A methionine lay on a helical face of the target, an NYN domain-containing protein from Brassicaceae, with its greasy side chain surrounded by a leucine, an arginine and two aspartates. A 68-residue minibinder was modelled against this face, and a script tried substitutions in it, each time starting from the current lead. All structures and outcomes were computed, not measured, and reflect how a prediction model rated each interface.

Target sequence: MVVNYIAATPEYATAKIAVWWDLKGCPIPEGYDARRVRPSMEAAFKQRGYSGPVSITAYGDHKQTPDHLLRGLSSTGVALAHTIPEAHCNIMRLDWMDWQDCNPPPATMMLIFDGVDNVFSPNLVLEQQMTNYNLFVAYSYRPCKMSALVTSAEWLWESLLAGKRTQRFPKEETFEESVPDGFWSSS

Starting binder: GKKKKEEFFKIVRAILKILHAFAIFIKAKFGKNGDDDDDDDDDDRKIFIKIFEKIYKFIYILLKKMMN

In silico complex, binder last:
């Protein structure tokens, strides 16, 4: 069990999971079957004890996205939200807040984007102080300021899609082994 | 204390939603996808967006102060 993994509490284990996915920040890798995105996410959630109904909305300029990717996503129930270039973060943030107005906790909310543009991050910290939503995050590269957020789970986007163990955060059980023998025994 | 923070948070949320909706409207109305290289419209769009970003940041600062 990775140190940062927190098992689902009973009321959140079956609660709905809503996913806001920035296609620009976390694109589908070349050659990846778009139909595998939803099953890969559901498997990752289930692995951590979350079996609730999943809703996924992919945000992007769908005029610039190949049709086969859009059809693959849509065929597995991923909603497609067309955005204009500079407004995708505003659209996602407004939809996020609107969703909260209609969907009280317990619920899990997941953000999938490159955290470089922090339109979400300062408000997410404050929301966690005022609400009880469970938070999941996925990213292509871990932003250095993620420690300000309290998340129940984090993924590298590519690892999530590959179906690899998402519990492989720090090598907790090999912490002592990653230190040279002489170094370790001094403590 | 806590009830005041919750009521203030609701008001701030409503204002933030309006600001995001207006930013979407401005970006859509004056977006670079429009194709015409109209320098006046592009400058106006940049000014409006900067103003709304400043208001957004100001509201975040106020909310953060109320949470302390």
């Amino acid at each position: 069990m990775v140190v940062n993994y927190i098992a689902a509490t009973p009321e959140y284990a079956t609660a709905k999971i809503a996913v806001w996915w920035d296609l620009k920040g976390c694109p589908i890798p070349e050659g990846y079957d778009a139909r595998r995105v939803r099953p890969s996410m559901e498997a990752a959630f289930k692995q951590r004890g979350y079996s609730g109904p999943v809703s996924i909305t992919a945000y992007g300029d769908h005029k610039q996205t190949p049709d086969h990717l859009l059809r693959g996503l849509s065929s597995t129930g991923v909603a497609l939200a067309h955005t204009i270039p500079e407004a995708h973060c505003n659209i996602m943030r407004l939809d996020w807040m609107d969703w909260q107005d209609c969907n009280p906790p317990p619920a899990t909310m997941m953000l999938i984007f490159d955290g470089v543009d922090n339109v979400f991050s300062p408000n997410l910290v404050l929301e966690q102080q005022m609400t009880n939503y469970n938070l999941f995050v996925a990213y292509s590269y871990r932003p250095c300021k993620m420690s300000a957020l309290v998340t129940s789970a984090e993924w590298l986007w590519e690892s999530l899609l590959a179906g690899k163990r998402t519990q492989r955060f720090p090598k907790e059980e090999t912490f002592e082994e990653s230190v040279p023998d002489g170094f370790w025994s001094s403590s | 204390g806590k009830k005041k923070k919750e009521e203030f948070f609701k008001i701030v949320r409503a204002i933030l939603k309006i600001l995001h909706a207006f930013a979407i409207f401005i970006k859509a109305k004056f977006g670079k996808n429009g194709d015409d290289d109209d320098d006046d419209d592009d400058d106006d769009r940049k000014i409006f967006i900067k103003i709304f970003e400043k208001i957004y940041k100001f509201i975040y600062i106020l909310l953060k102060k109320m949470m302390n």

At the start, Arg13, Leu16 and Lys17 on the binder's first helix gathered around that methionine, Met97. The second helix lay against the target's Pro122, Leu126 and Met130.

## Step 1: Positions 17, 32, 33 and 60

Lys17 to Leu, Lys32 to Gly, Asn33 to Thr and Tyr60 to Leu together scored far below the starting design. The model could not place this variant reliably. Lys17 had formed salt bridges with the target's Asp98 and Asp101, which leucine cannot do, and Tyr60 had rested on target Pro122 and Leu126. Either change may have contributed.

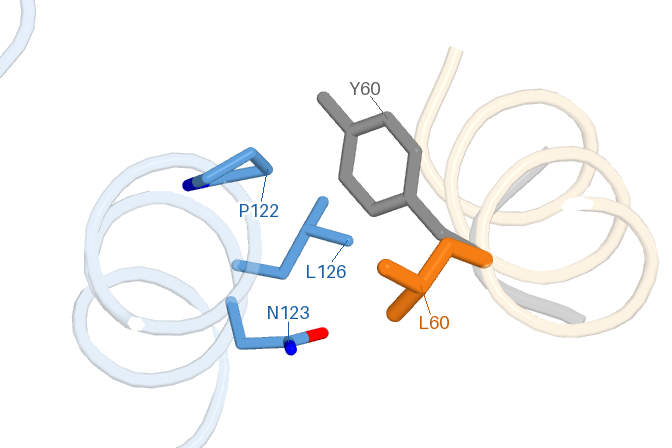
Tyr60 to Leu, overlaid on the earlier pose, with the old side chain gray, the new one orange and target Pro122, Asn123 and Leu126 blue. Only one of the repeated predictions is pictured each time, with dashes for its possible hydrogen bonds; the description keeps to bonds found in a majority of the models.

## Step 2: Positions 9, 13, 20 and 45

Predicted binding fell sharply with Phe9 to Ala, Arg13 to Gln, His20 to Glu and Arg45 to Ala. Again, no dependable pose emerged. The variant gave up a ring that had touched target Met130 and charges that had paired with target Asp101 and Glu86, plausibly too much to lose at once.

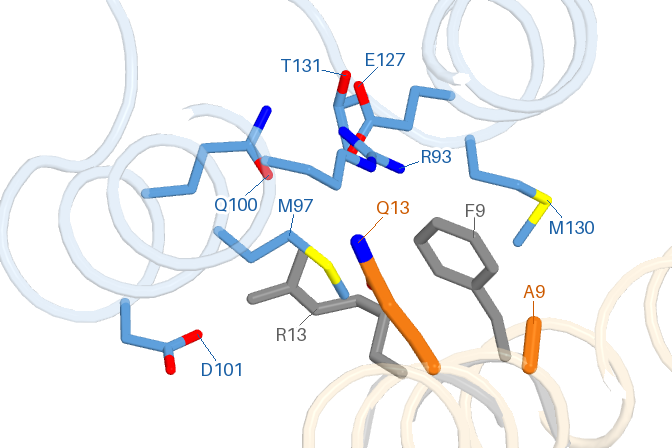
Arg13 to Gln and Phe9 to Ala, overlaid on the earlier pose near target Met97, Asp101 and Met130.

## Step 3: Positions 13 and 56

With Arg13 to Gln and Tyr56 to Leu, the design was predicted to bind worse. Arginine had hydrogen-bonded to the target's Gln100 and Met97 backbone while pairing with Asp101. The shorter, neutral glutamine only leaned on Met97. On the second helix, Leu56 lost the tyrosine's hydrogen bonds to target Val119 and Asn123, and the binder shifted.

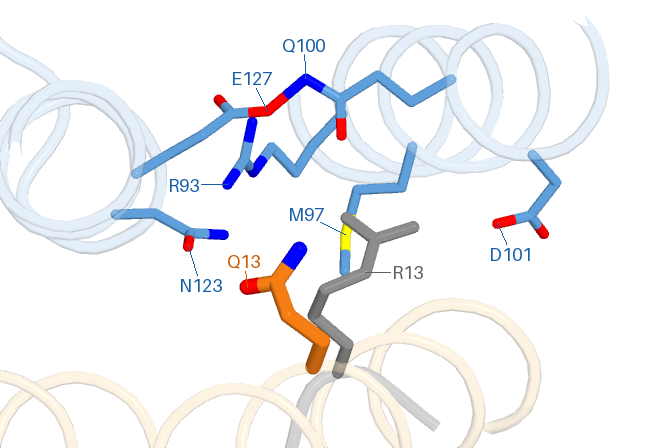
Arg13 to Gln beside target Met97, Gln100 and Asp101.

## Step 4: Positions 6 and 9

Glu6 to Asp and Phe9 to Leu left predicted binding essentially unchanged, and were not kept. Glu6 had only grazed target Met130, while Leu9 preserved the hydrophobic contact there. Binder Arg13 and Tyr56 lost hydrogen bonds, but new packing, including binder Lys5 against Met130, may have compensated.

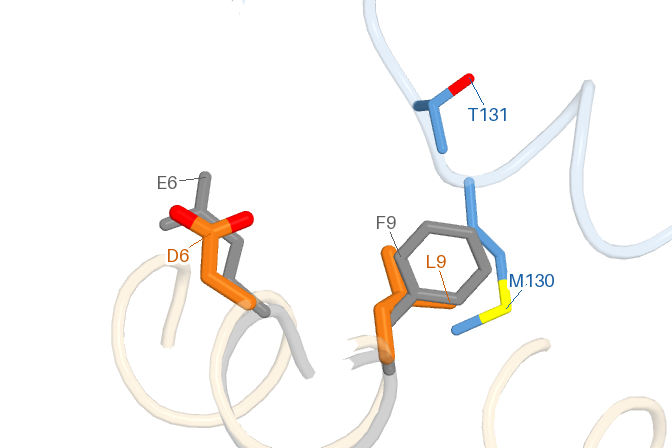
Phe9 to Leu and Glu6 to Asp near target Met130 and Thr131, with the old binder overlaid on the new pose.

## Step 5: Positions 13 and 67

Pairing Arg13 to Gln with Met67 to Leu reduced predicted binding. Gln13 scarcely reached the target, and the arginine's hydrogen bonds and salt bridge were gone. Near the binder's end, Leu67 kept target Leu126 and Met130 but lost Gln129. Position 13 looked the likelier cause, though it was not changed alone.

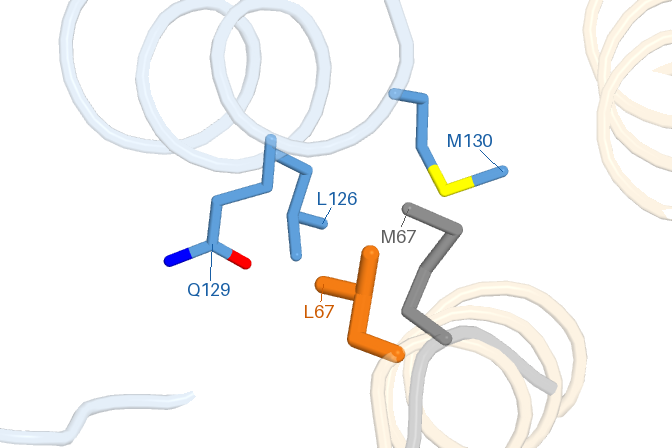
Met67 to Leu near target Leu126, Gln129 and Met130, with the old binder overlaid on the new pose.

## Step 6: Positions 13, 33, 45 and 67

Arg13 to Gln, Asn33 to Arg, Arg45 to Ala and Met67 to Leu scored below the current lead, still the starting design. Position 13 again lost its polar network, Ala45 could not pair with target Glu86, and Leu67 held only target Met130. Position 33 made no lasting contact in either form.

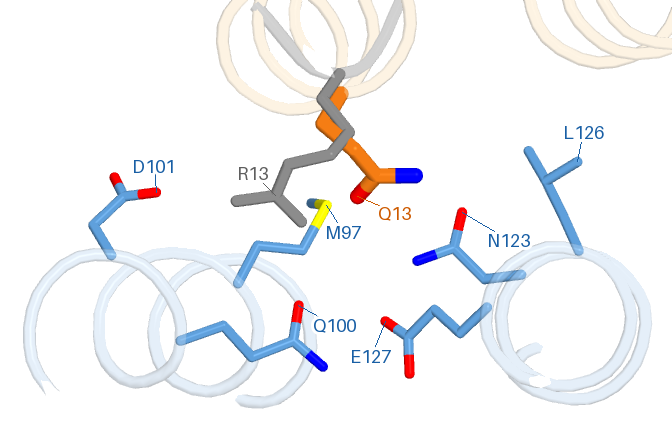
Arg13 to Gln with target Met97, Gln100, Asp101 and Glu127.

## Step 7: Positions 6, 17, 56 and 60

The combination of Glu6 to Leu, Lys17 to Pro, Tyr56 to Asn and Tyr60 to Phe was predicted to bind far worse. Its placement was too uncertain to read contacts from. Proline was a natural suspect, since it tends to break helices and removed the charge facing target Asp98 and Asp101.

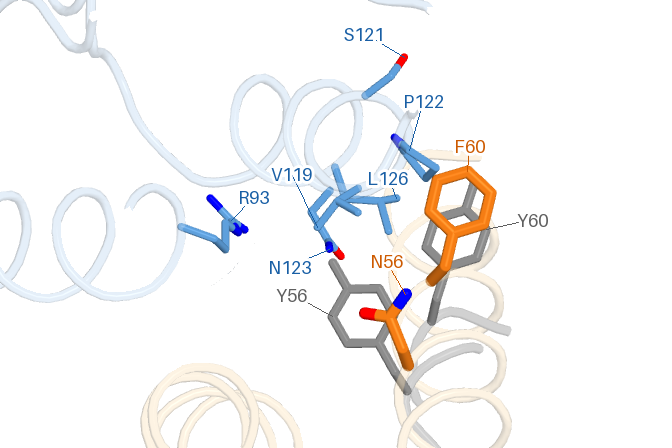
Tyr60 to Phe and Tyr56 to Asn, overlaid on the earlier pose near target Val119, Pro122 and Asn123.

## Step 8: Positions 20, 21, 28 and 31

His20 to Glu, Ala21 to Arg, Ala28 to Tyr and Gly31 to His improved predicted binding, and this variant became the current lead. Glu20 kept the hydrogen bond to target Asn90 and added a salt bridge to Arg93. Where Ala21 had merely brushed target Leu94, arginine lay against it and paired with Asp98.

Farther along the first helix, larger side chains reached surface that alanine and glycine had mostly missed. Tyr28 covered target Ile84, Ala87 and Ile91 and hydrogen-bonded to the Ile84 backbone, while His31 met Ile84 and bonded to target Glu86. Matched charges and broader coverage probably helped, but the pose also moved, and no single substitution could be credited.

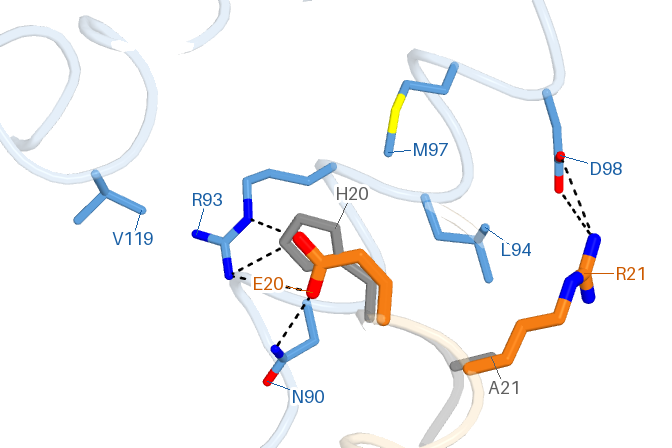
His20 to Glu and Ala21 to Arg facing target Asn90, Arg93, Leu94 and Asp98.

## Step 9: Positions 11 and 60

Ile11 to Thr with Tyr60 to Asp scored above the current lead, and both were carried forward. Position 11 had no stable target contact before or after. Asp60 stayed against target Pro122 and gained a hydrogen bond to Ser121, suggesting that a small acceptor suited this spot. Binder Glu20 also picked up contact with target Leu94.

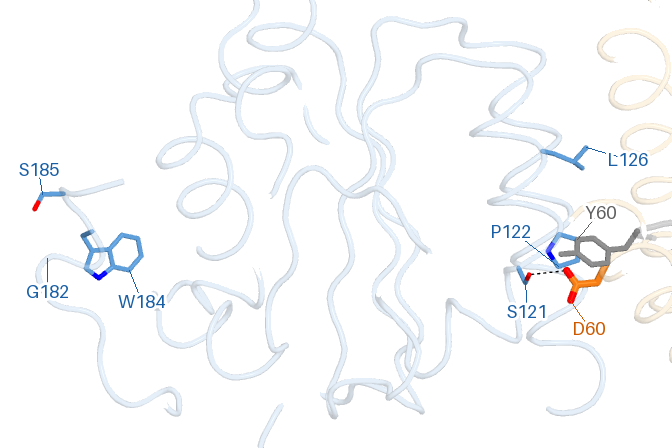
Tyr60 to Asp beside target Ser121, Pro122 and Leu126.

## Step 10: Position 16

On its own, Leu16 to Met reduced predicted binding. Both side chains sat against target Met97, and the variant even gained contacts elsewhere, so the contacts did not explain the result.

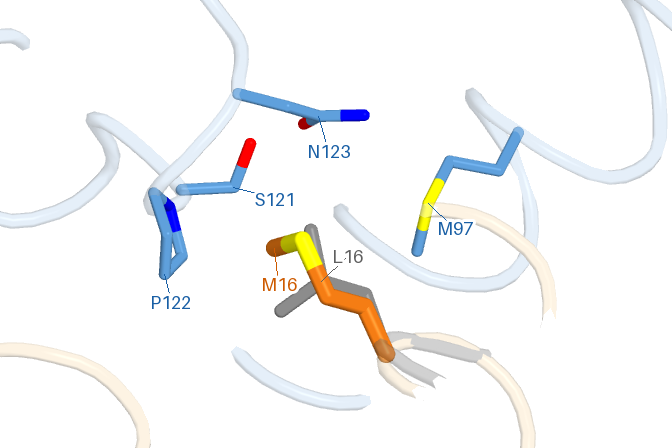
Leu16 to Met near target Met97 and Pro122, with the old binder overlaid on the new pose.

## Step 11: Positions 10 and 20

A variant carrying Lys10 to Phe and Glu20 to Gln was predicted to bind worse. Gln20 hydrogen-bonded to target Asn90 and Arg93 but lacked the charge for a salt bridge. Phe10 lost the lysine's contact with target Met130, and binder Leu16 came away from Met97, so charge may have been only part of the cause.

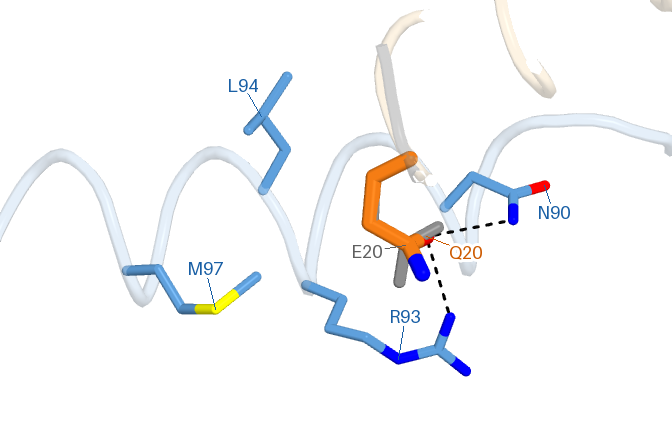
Glu20 to Gln among target Asn90, Arg93 and Leu94.

## Step 12: Position 30

Predicted binding improved with Phe30 to Leu, which joined the current lead. Neither side chain at this first-helix position touched the target consistently. The contacts offered no explanation, though an effect on the binder's own fold was possible.

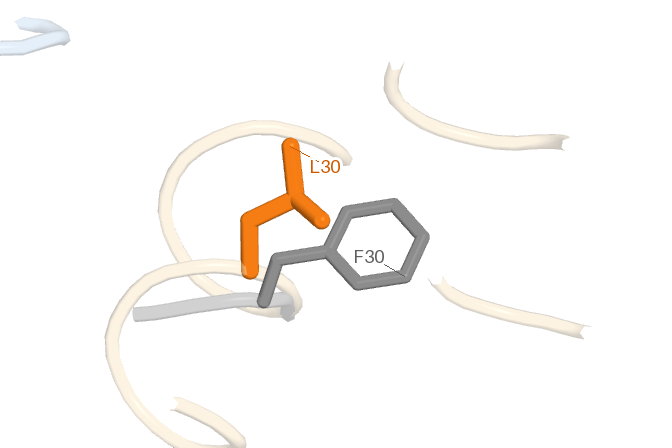
Phe30 to Leu, with no target residue near enough to draw.

## Step 13: Position 63

Leu63 to Phe scored below the current lead. From the second helix, leucine had nestled against target Pro122, Val125 and Leu126, whereas phenylalanine kept only Leu126. Binder Lys10 and Arg13 also lost contact with target Met130, although Glu6 gained it. The bulkier, flat ring probably fitted this patch less well.

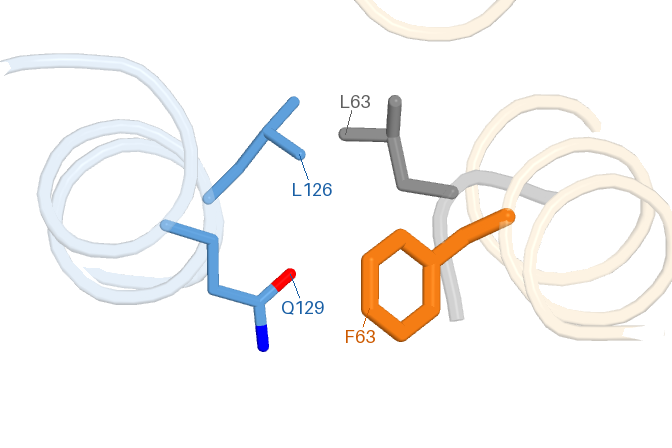
Leu63 to Phe near target Leu126 and Gln129, with the old binder overlaid on the new pose.

## Step 14: Positions 9, 21, 27 and 56

Phe9 to Trp, Arg21 to Gln, Lys27 to Asn and Tyr56 to Leu greatly reduced predicted binding. Asn27 preserved the hydrogen bonds to target Glu86 and Asn90, and position 56 had little contact left to lose. Gln21, however, gave up the salt bridge to target Asp98. Trp9 still lay against target Leu126 and Met130, but the binder moved and its Arg13 lost the bond to the Met97 backbone. Lost charge and added bulk may both have mattered.

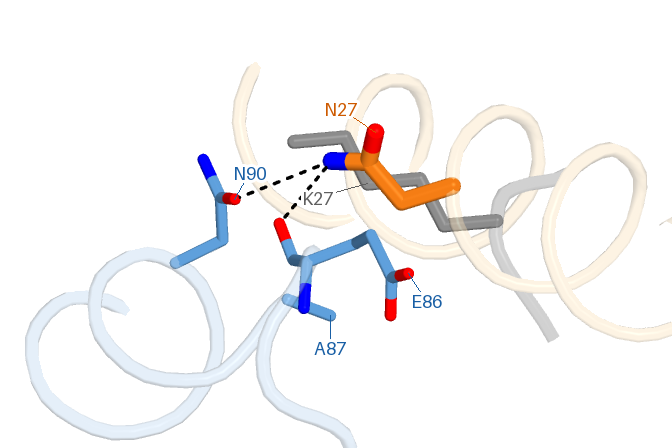
Lys27 to Asn beside target Glu86, Ala87 and Asn90.

## Step 15: Positions 9, 10, 20 and 56

With Phe9 to Tyr, Lys10 to His, Glu20 to Arg and Tyr56 to His, the design scored far below the current lead. Arg20 put a positive charge beside target Arg93, likely turning attraction into repulsion. In the altered pose, Tyr9 held only target Met130, neither new histidine made a lasting contact, and binder Leu16 left Met97.

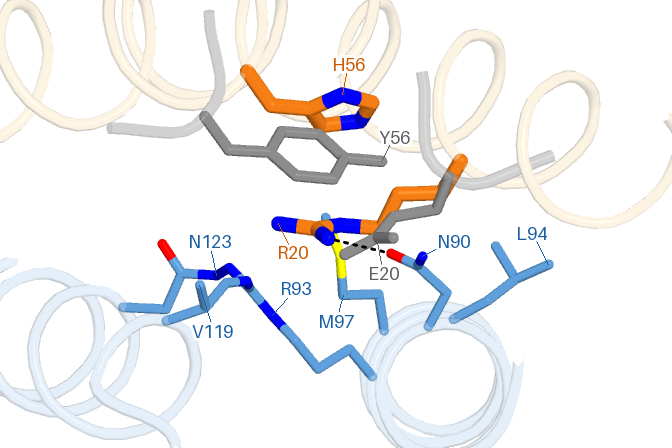
Glu20 to Arg and Tyr56 to His near target Asn90, Arg93 and Val119.

## What this target wants

The best design came from step 12 and carried the substitutions of steps 8, 9 and 12. It had a confidently modelled interface and was predicted to bind far better than the start.

Final binder: GKKKKEEFFKTVRAILKILERFAIFIKYKLHKNGDDDDDDDDDDRKIFIKIFEKIYKFIDILLKKMMN

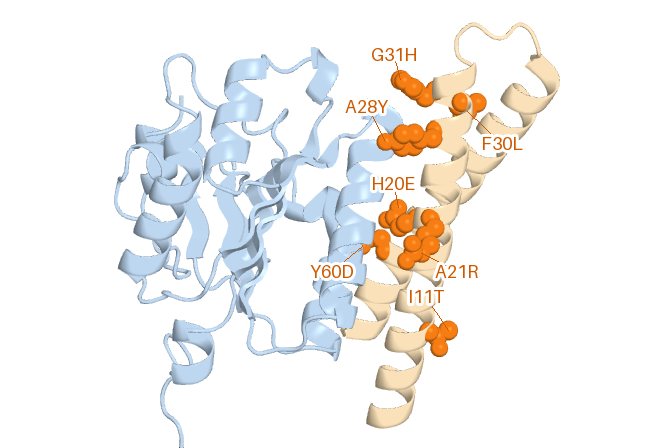
The final complex, with the target pale blue, the binder pale orange and side chains that differ from the start as orange spheres.

The predictions favored a first helix whose charges complemented the target's: Arg13, Lys17 and Arg21 facing target Asp98 and Asp101, and Glu20 facing target Arg93. Hydrophobic packing ran alongside, with binder Phe9 on Met130, binder Leu16 on Met97, and binder Ile24 and Tyr28 around Ile91. Binder His31 extended the footprint at target Ile84. On the second helix, the predictions favored a small acceptor at position 60 for target Ser121 and leucine at 63 for the neighboring hydrophobic patch.

They disfavored methionine at binder position 16 and phenylalanine at 63, each tested alone. With less certainty, because other substitutions came along, they also argued against removing the positive charges at 13, 17 or 21, putting proline in the first helix, and neutralizing or reversing the charge at 20.